Nanobody variants against the bacterial protein EthD

The starting design was a nanobody that sat against a mostly helical surface of EthD, a bacterial ethyl tert-butyl ether degradation protein, using all three CDR loops and part of its framework. Every structure described here was a computed model of the complex, and every outcome was predicted from such models rather than measured.

Target sequence: MSEIKCINLGYVCSNAEAASVEEVFRKHAAWMTDFYSEANNGSEHLLNAYFTKAPEFIDPTDPEKGVTGNTLFTINERFTGMASIQRHVENASQNDYFPQFAEILGSYGKVISLGGEIYHSIR

Starting design: EVQLVESGGGLVQAGGSLRLSCAASGFISRYLFDGWYRQAPGKQRVVVASISRKGKLHYPDSVKGRFTISRDNAKNTVYLQMNSLKPEDTAVYYCAKFPESDLDLPLHWGQGTQVTVSS

Predicted complex (target, then binder):
Amino acid sequence: MSEIKCINLGYVCSNAEAASVEEVFRKHAAWMTDFYSEANNGSEHLLNAYFTKAPEFIDPTDPEKGVTGNTLFTINERFTGMASIQRHVENASQNDYFPQFAEILGSYGKVISLGGEIYHSIR
Amino acid sequence: EVQLVESGGGLVQAGGSLRLSCAASGFISRYLFDGWYRQAPGKQRVVVASISRKGKLHYPDSVKGRFTISRDNAKNTVYLQMNSLKPEDTAVYYCAKFPESDLDLPLHWGQGTQVTVSS
């Protein structure tokens, strides 16, 4: 539990750009699916990951006020430790999709946590 | 604070060549990724060349065979050799570097250098 570290990324783009952004994130997810497969002993490094997409609401506590015209994406990944995060980042940077992924993060993304400690978990 | 400084842009005639440089100032660390991107007026910024720490190269078809990325790790500098330039290559060119540091920001950008290719 205290060794588990997280990467949490947030990303906001216009609805017009959302399909192209999702395509790059799906390539990243596909690479992760293989890279962390059982055949590659993936559970030694990655505990789970999930990718989300949602409309950006003007007021998320009151969806009836409507949306902004942007799309929110998140990428959330739990690793067995900081060494696994470093390994992840180094290997991710070798991929053909990574130049597009890096441009998206540099333009519209925000690293929320690179190595966040799970201090409490329900489950 | 790390700052990336691009140089080597300018005006060149079609068919000519330019060599761009991107040097990192401040603390020198290894980079996992070095890339050149460009943004033409009214267009999205797109990658035109990249090299990973292990040497994997990427070039889109529009520049493959004409552009070459290279790296001098001793000088913490990345280069873009651009040959057989076309008016369509006119853009602001940006370098980007992804440091190996443990918890730093994933991507550093330069301020850009203008390349103009006259017909």
């Amino acid at each position: 539990m205290s060794e588990i570290k997280c990467i949490n990324l947030g990303y906001v783009c216009s609805n017009a750009e959302a399909a192209s952004v999702e395509e790059v994130f799906r390539k990243h997810a596909a690479w992760m699916t293989d890279f962390y497969s059982e055949a590659n002993n993936g559970s030694e490094h990655l505990l789970n990951a999930y990718f989300t997409k949602a409309p950006e609401f003007i007021d998320p506590t009151d969806p009836e006020k409507g949306v902004t015209g942007n799309t929110l994406f998140t990428i959330n990944e739990r690793f067995t430790g900081m060494a696994s995060i470093q390994r992840h980042v180094e290997n991710a940077s070798q991929n053909d999709y990574f130049p597009q992924f890096a441009e998206i993060l540099g333009s519209y993304g925000k690293v929320i946590s690179l190595g966040g400690e799970i201090y409490h978990s329900i489950r | 604070e790390v700052q990336l400084v691009e140089s080597g842009g300018g005006l060149v005639q079609a068919g000519g060549s330019l060599r761009l440089s991107c040097a990192a100032s401040g603390f020198i660390s290894r980079y996992l990724f070095d890339g050149w991107y460009r943004q033409a007026p009214g267009k999205q910024r797109v990658v035109v060349a990249s090299i990973s720490r292990k040497g994997k190269l990427h070039y889109p078809d529009s520049v493959k065979g004409r552009f070459t990325i290279s790296r001098d790790n001793a000088k913490n500098t990345v280069y873009l050799q651009m040959n057989s330039l076309k008016p369509e290559d006119t853009a602001v060119y940006y370098c980007a570097k992804f440091p190996e540091s443990d918890l730093d920001l994933p991507l550093h950008w330069g301020q850009g250098t203008q390349v103009t290719v006259s017909s």

Numbering is sequential along each chain and follows no antibody scheme. Binder residues Phe33, Tyr37, Val47 and His58 gathered around target Pro99, while binder Leu32 and Phe98 met target Val89. Binder Leu107 and Trp109 lay against target Ala102 and Gly106, respectively. CDR2 supplied polar contacts to target Glu90, Gln94 and Asp96. This design was the first template, meaning the best design so far, on which each trial was built.

1. Two edits were made in the binder's CDR3, phenylalanine 98 to histidine and leucine 107 to tyrosine. The phenylalanine had rested against target Val89, Ser93 and Phe98, and the leucine against target Ala102. Predicted affinity decreased sharply, and the binder could not be placed reliably. A polar ring probably suited the nonpolar patch poorly, or tyrosine crowded the helix, but the two effects could not be separated.

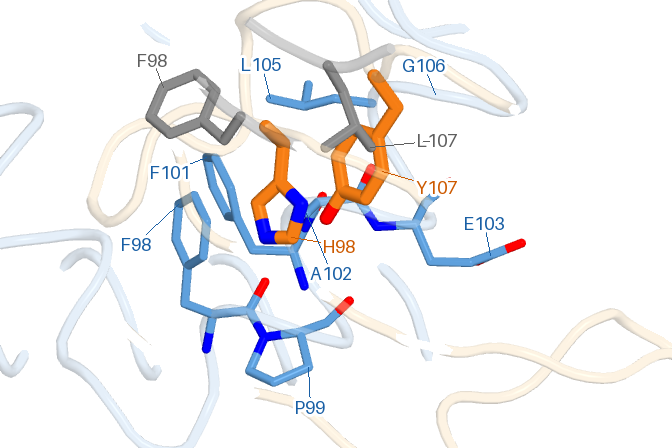
Binder phenylalanine 98 to histidine and leucine 107 to tyrosine, laid onto the template's pose, with old side chains gray, new ones orange and target residues, including Phe98, Ala102 and Leu105, blue. Here and below, any dashes link polar atoms that lie close in one sampled model; the text goes by what most predictions agree on, which may be fewer bonds.

2. The edit was serine 52 to aspartate in CDR2, where the serine had hydrogen-bonded to target Gln94. The variant was far inferior by the score and had no dependable binding arrangement. A carboxylate is costly to strip of water, and it may have been unwelcome on a surface already carrying target Glu90 and Asp96.

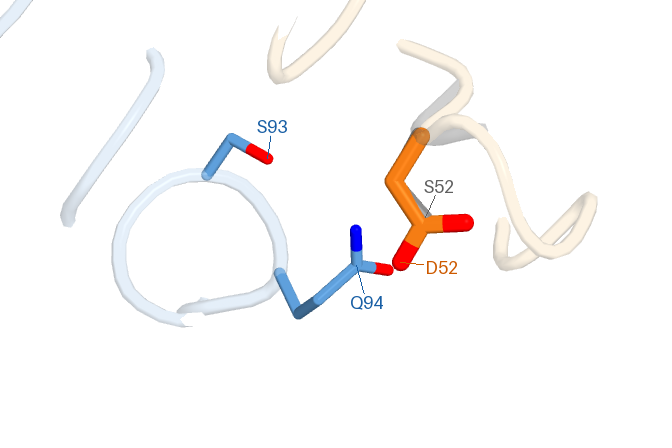
Binder serine 52 to aspartate, laid onto the template's pose beside target Ser93 and Gln94.

3. In CDR1, phenylalanine 33 to glutamine replaced a ring that had touched target Phe98 and Pro99. Predicted affinity decreased greatly. The modelled complex was too uncertain to show new contacts. Aromatic rings pack well against proline and other rings, and a flexible polar amide was probably a poor substitute.

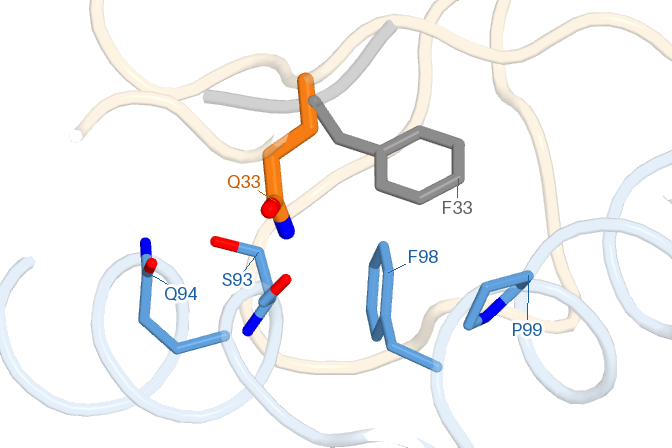
Binder phenylalanine 33 to glutamine, overlaid on the template's pose near target Phe98 and Pro99.

4. Binder leucine 107 to serine was tried alone, at the CDR3 position that had covered target Ala102. By the score this was far inferior to the template, and no trustworthy pose emerged. The small hydroxyl side chain likely left that nonpolar spot on the helix uncovered.

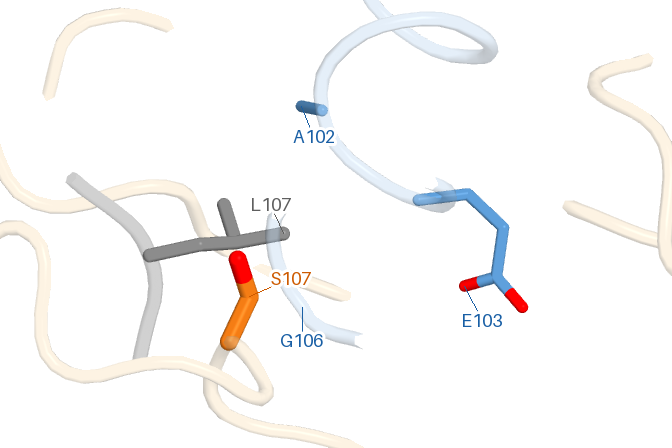
Binder leucine 107 to serine, with target Ala102, Glu103 and Gly106.

5. This trial paired arginine 53 to lysine in CDR2 with aspartate 102 to glutamate in CDR3. The arginine had formed a salt bridge with target Glu90, whereas the aspartate had no lasting contact. There was a large decrease in predicted affinity, and the binder's placement became uncertain. Both edits preserved charge, so side-chain reach or shape may have mattered at either position.

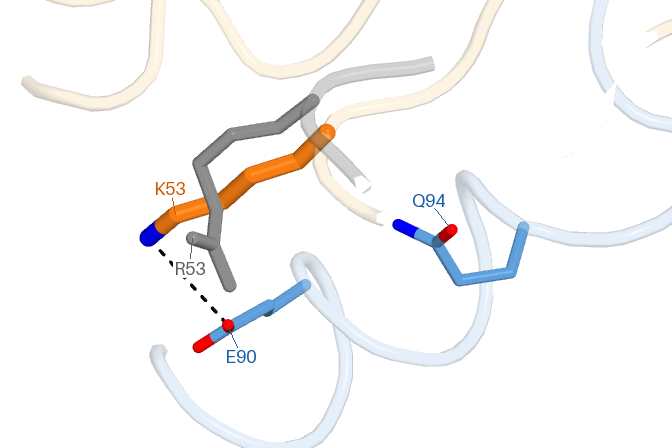
Binder arginine 53 to lysine, with target Glu90 and Gln94.

6. The edits were phenylalanine 33 to leucine in CDR1 and lysine 54 to tyrosine in CDR2. The ring had lain on target Phe98 and Pro99, and the lysine along target Gln94. The variant was inferior by the score, again without a reliable pose. The setback was milder than with glutamine at binder position 33, suggesting that leucine retained some nonpolar packing, although the second edit clouded the comparison.

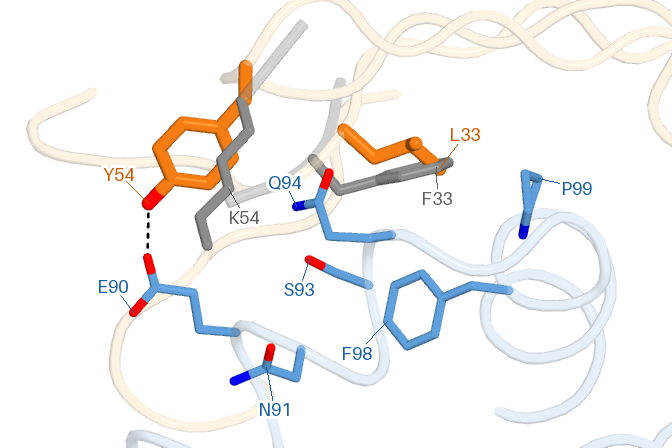
Binder phenylalanine 33 to leucine and lysine 54 to tyrosine, with target residues including Gln94, Phe98 and Pro99.

7. Arginine 53 to serine in CDR2 was combined with proline 99 to threonine in CDR3. The arginine had paired with target Glu90, and the binder's proline had no steady partner. Predicted affinity increased, and both edits entered the template. Binder Ser53 hydrogen-bonded to target Gln94, binder Lys56 bonded to that residue's backbone, and binder Glu100 met target Gln86. These contacts may have outweighed the lost salt bridge. Binder Thr99 made no steady contact but could have altered the loop's shape, so neither edit earned sole credit.

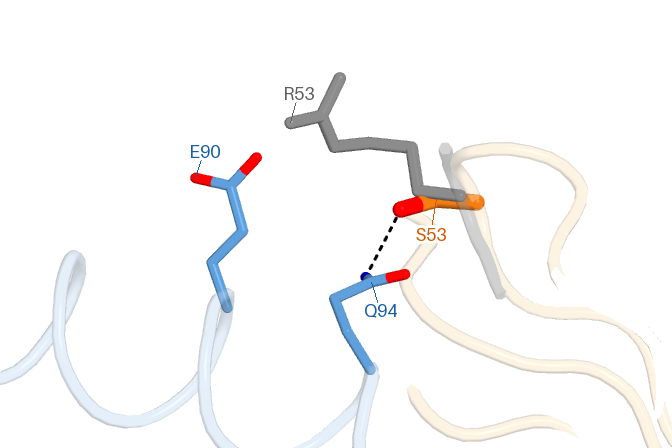
Binder arginine 53 to serine, with target Glu90 and Gln94.

8. Tyrosine 31 to isoleucine in CDR1 accompanied serine 52 to asparagine in CDR2. The tyrosine had no consistent contact, while the serine had hydrogen-bonded to target Gln94. The pair was superior by the score and was carried forward. Binder Asn52 rested against target Gln94, and binder Pro106 reached target Leu114, while the isoleucine found no partner. The contacts gained in trial 7 disappeared, so the contacts did not readily explain the improvement. Compared with the similarly sized aspartate of trial 2, asparagine hinted that this position preferred a neutral side chain.

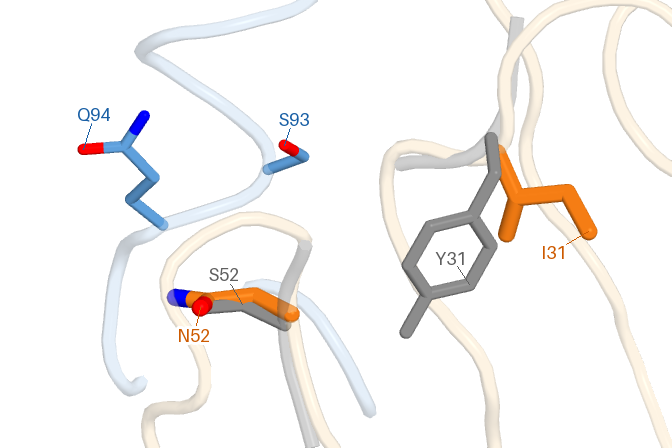
Binder serine 52 to asparagine and tyrosine 31 to isoleucine, with target Ser93 and Gln94.

9. Phenylalanine 98 to methionine changed the CDR3 residue seated against target Val89, Ser93 and Phe98. Predicted affinity decreased steeply. Of those partners, methionine kept only target Phe98. Binder Leu32, Pro106 and Leu107 also lost touch with target Val89, Leu114 and Leu105, respectively, although binder Arg45 gained a salt bridge to target Glu103. The broad, rigid ring apparently supported the surrounding packing in a way that a flexible nonpolar chain could not.

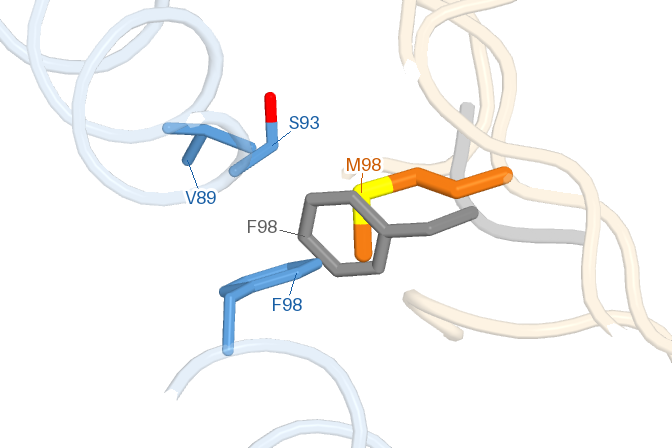
Binder phenylalanine 98 to methionine, with target Val89, Ser93 and Phe98.

10. Both edits lay in CDR3: phenylalanine 98 to aspartate and serine 101 to glycine. The ring had covered target Val89, Ser93 and Phe98, and the serine had grazed target Gln86. The result was far inferior by the score, with no credible placement. Putting a charge on the nonpolar patch was the likelier cause, given trial 9, though glycine might also have loosened the loop.

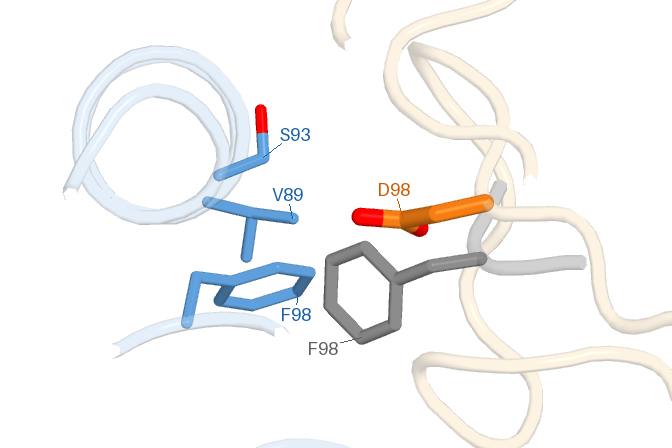
Binder phenylalanine 98 to aspartate, with target Val89, Ser93 and Phe98.

11. Lysine 54 to glycine in CDR2 came with glutamate 100 to phenylalanine in CDR3. The lysine had leaned on target Gln94, and the glutamate had sat near the like charge of target Glu90. Predicted affinity was essentially unchanged, and the template was kept. The new ring spread over target Met82, Ile85, Gln86 and Val89, while glycine made no lasting contact. A gain and a loss may have cancelled, or both edits may have mattered little.

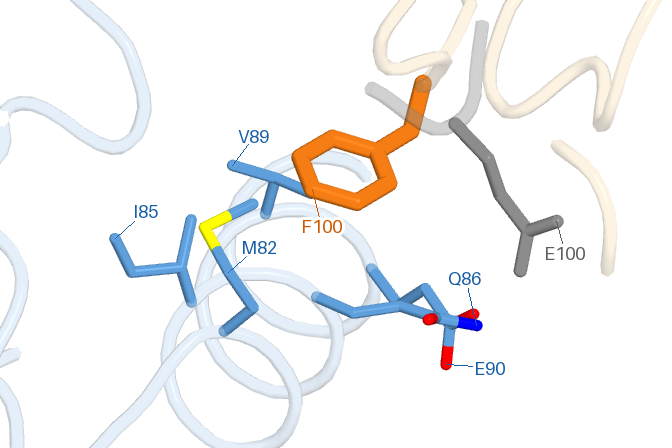
Binder glutamate 100 to phenylalanine, with target Met82, Ile85, Gln86, Val89 and Glu90.

12. Glutamate 100 to aspartate shortened the CDR3 side chain that had lain near target Glu90. This variant was superior by the score and became the template. Binder Asp100 remained close to that negative charge, so the edit had not simply removed a repulsion. Binder Leu103 gained contact with target Leu114, suggesting that the shorter side chain let the loop settle more favorably.

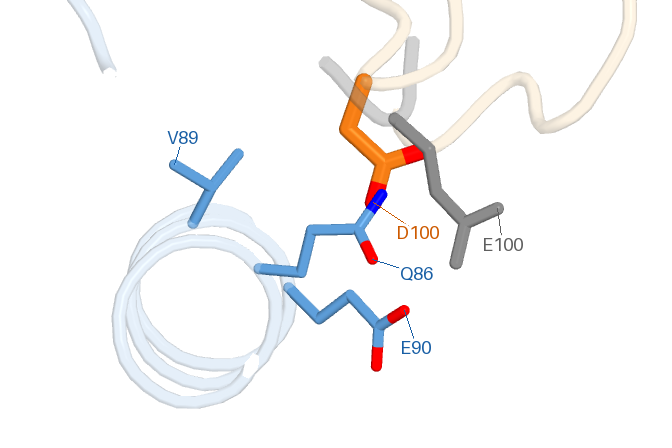
Binder glutamate 100 to aspartate, with target Gln86, Val89 and Glu90.

13. The binder received lysine 54 to asparagine and aspartate 100 to histidine. The CDR2 lysine had touched target Gln94, and the CDR3 aspartate had neighbored target Glu90. Predicted affinity decreased by a wide margin. The binder shifted on the target, neither new residue held a steady contact, and binder Leu103 parted from target Leu114. Lost packing probably outweighed any relief of charge repulsion, though either edit could have caused the shift.

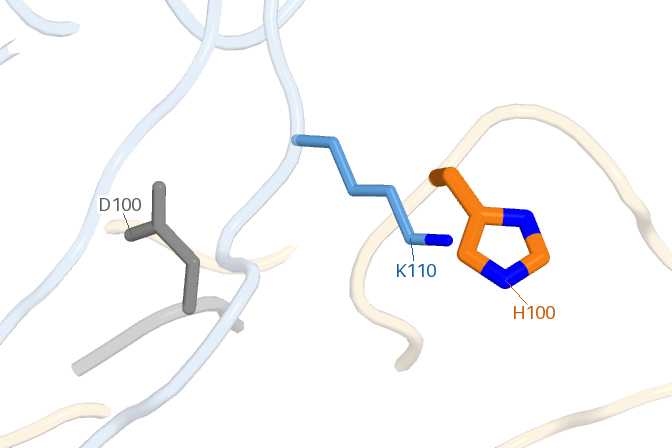
Binder aspartate 100 to histidine near target Lys110, with the template laid onto the new pose.

14. Serine 50 to valine and serine 53 to threonine placed branched side chains in CDR2. The serines had only brushed target Pro99 and Gln94, respectively. The score marked this variant as far inferior. Binder Val50 pressed against target Pro99, but binder Thr53 had no stable partner, and binder Trp109 lost contact with target Gly106. Extra bulk at either position may have disturbed the seating of the framework.

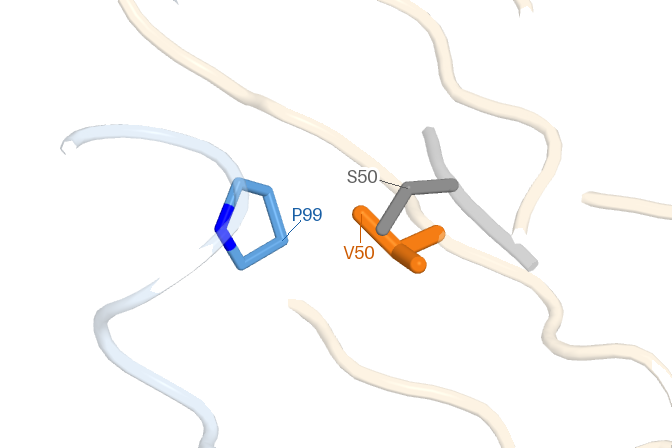
Binder serine 50 to valine, with target Pro99.

15. In CDR1, leucine 32 to isoleucine moved the branch point of a side chain that had touched target Val89 and Glu90. Predicted affinity decreased sharply. Isoleucine kept only the valine contact, although binder Lys56 gained packing against target Gln94 and a hydrogen bond to its backbone. Since the two isomers are similarly nonpolar, the fit probably depended on leucine's shape.

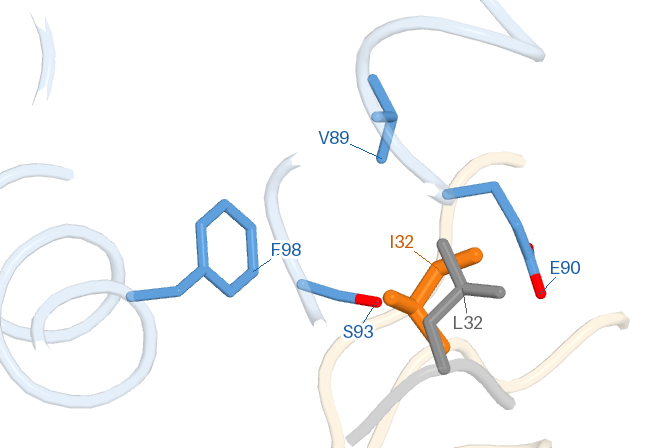
Binder leucine 32 to isoleucine, with target Val89, Glu90, Ser93 and Phe98.

The highest-ranked design of the series was the variant from trial 12, which was far superior to the start by the score. It carried tyrosine 31 to isoleucine, serine 52 to asparagine, arginine 53 to serine, proline 99 to threonine and glutamate 100 to aspartate. Its interface was modelled with confidence and included a salt bridge from binder Arg30 to target Glu90.

Final design: EVQLVESGGGLVQAGGSLRLSCAASGFISRILFDGWYRQAPGKQRVVVASINSKGKLHYPDSVKGRFTISRDNAKNTVYLQMNSLKPEDTAVYYCAKFTDSDLDLPLHWGQGTQVTVSS

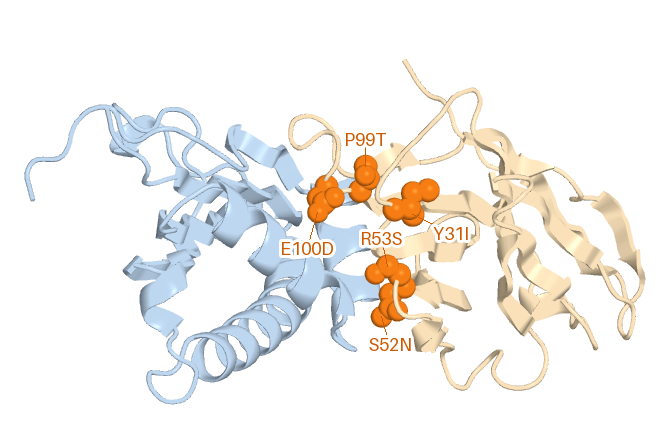
The whole final complex, with the target pale blue, the binder pale orange and side chains that differ from the start as orange spheres.

Overall, the predictions favored closely fitted nonpolar side chains against the EthD helices: binder Leu32 on target Val89 and Glu90, binder Phe33 on target Phe98 and Pro99, binder Phe98 on target Val89 and Phe98, and binder Leu107 on target Ala102 and Leu105. The binder's framework residues Tyr37, Gln44, Arg45, Val47 and Trp109 extended the interface, as did its Lys56 salt bridge to target Asp96, but none of these was tested by an edit.

Around that core, the predictions favored neutral polar residues in CDR2, namely Ser50, Asn52 and Ser53, though this evidence came mostly from paired edits. At binder position 100 they favored aspartate over glutamate, despite the nearby target acid. They disfavored polar replacements in the core, a negative charge at binder position 52, and added branching at binder positions 50 and 53 together. Even methionine for binder Phe98 or isoleucine for binder Leu32 carried a large predicted cost, so the core appeared to need the matching shape as well as nonpolar character.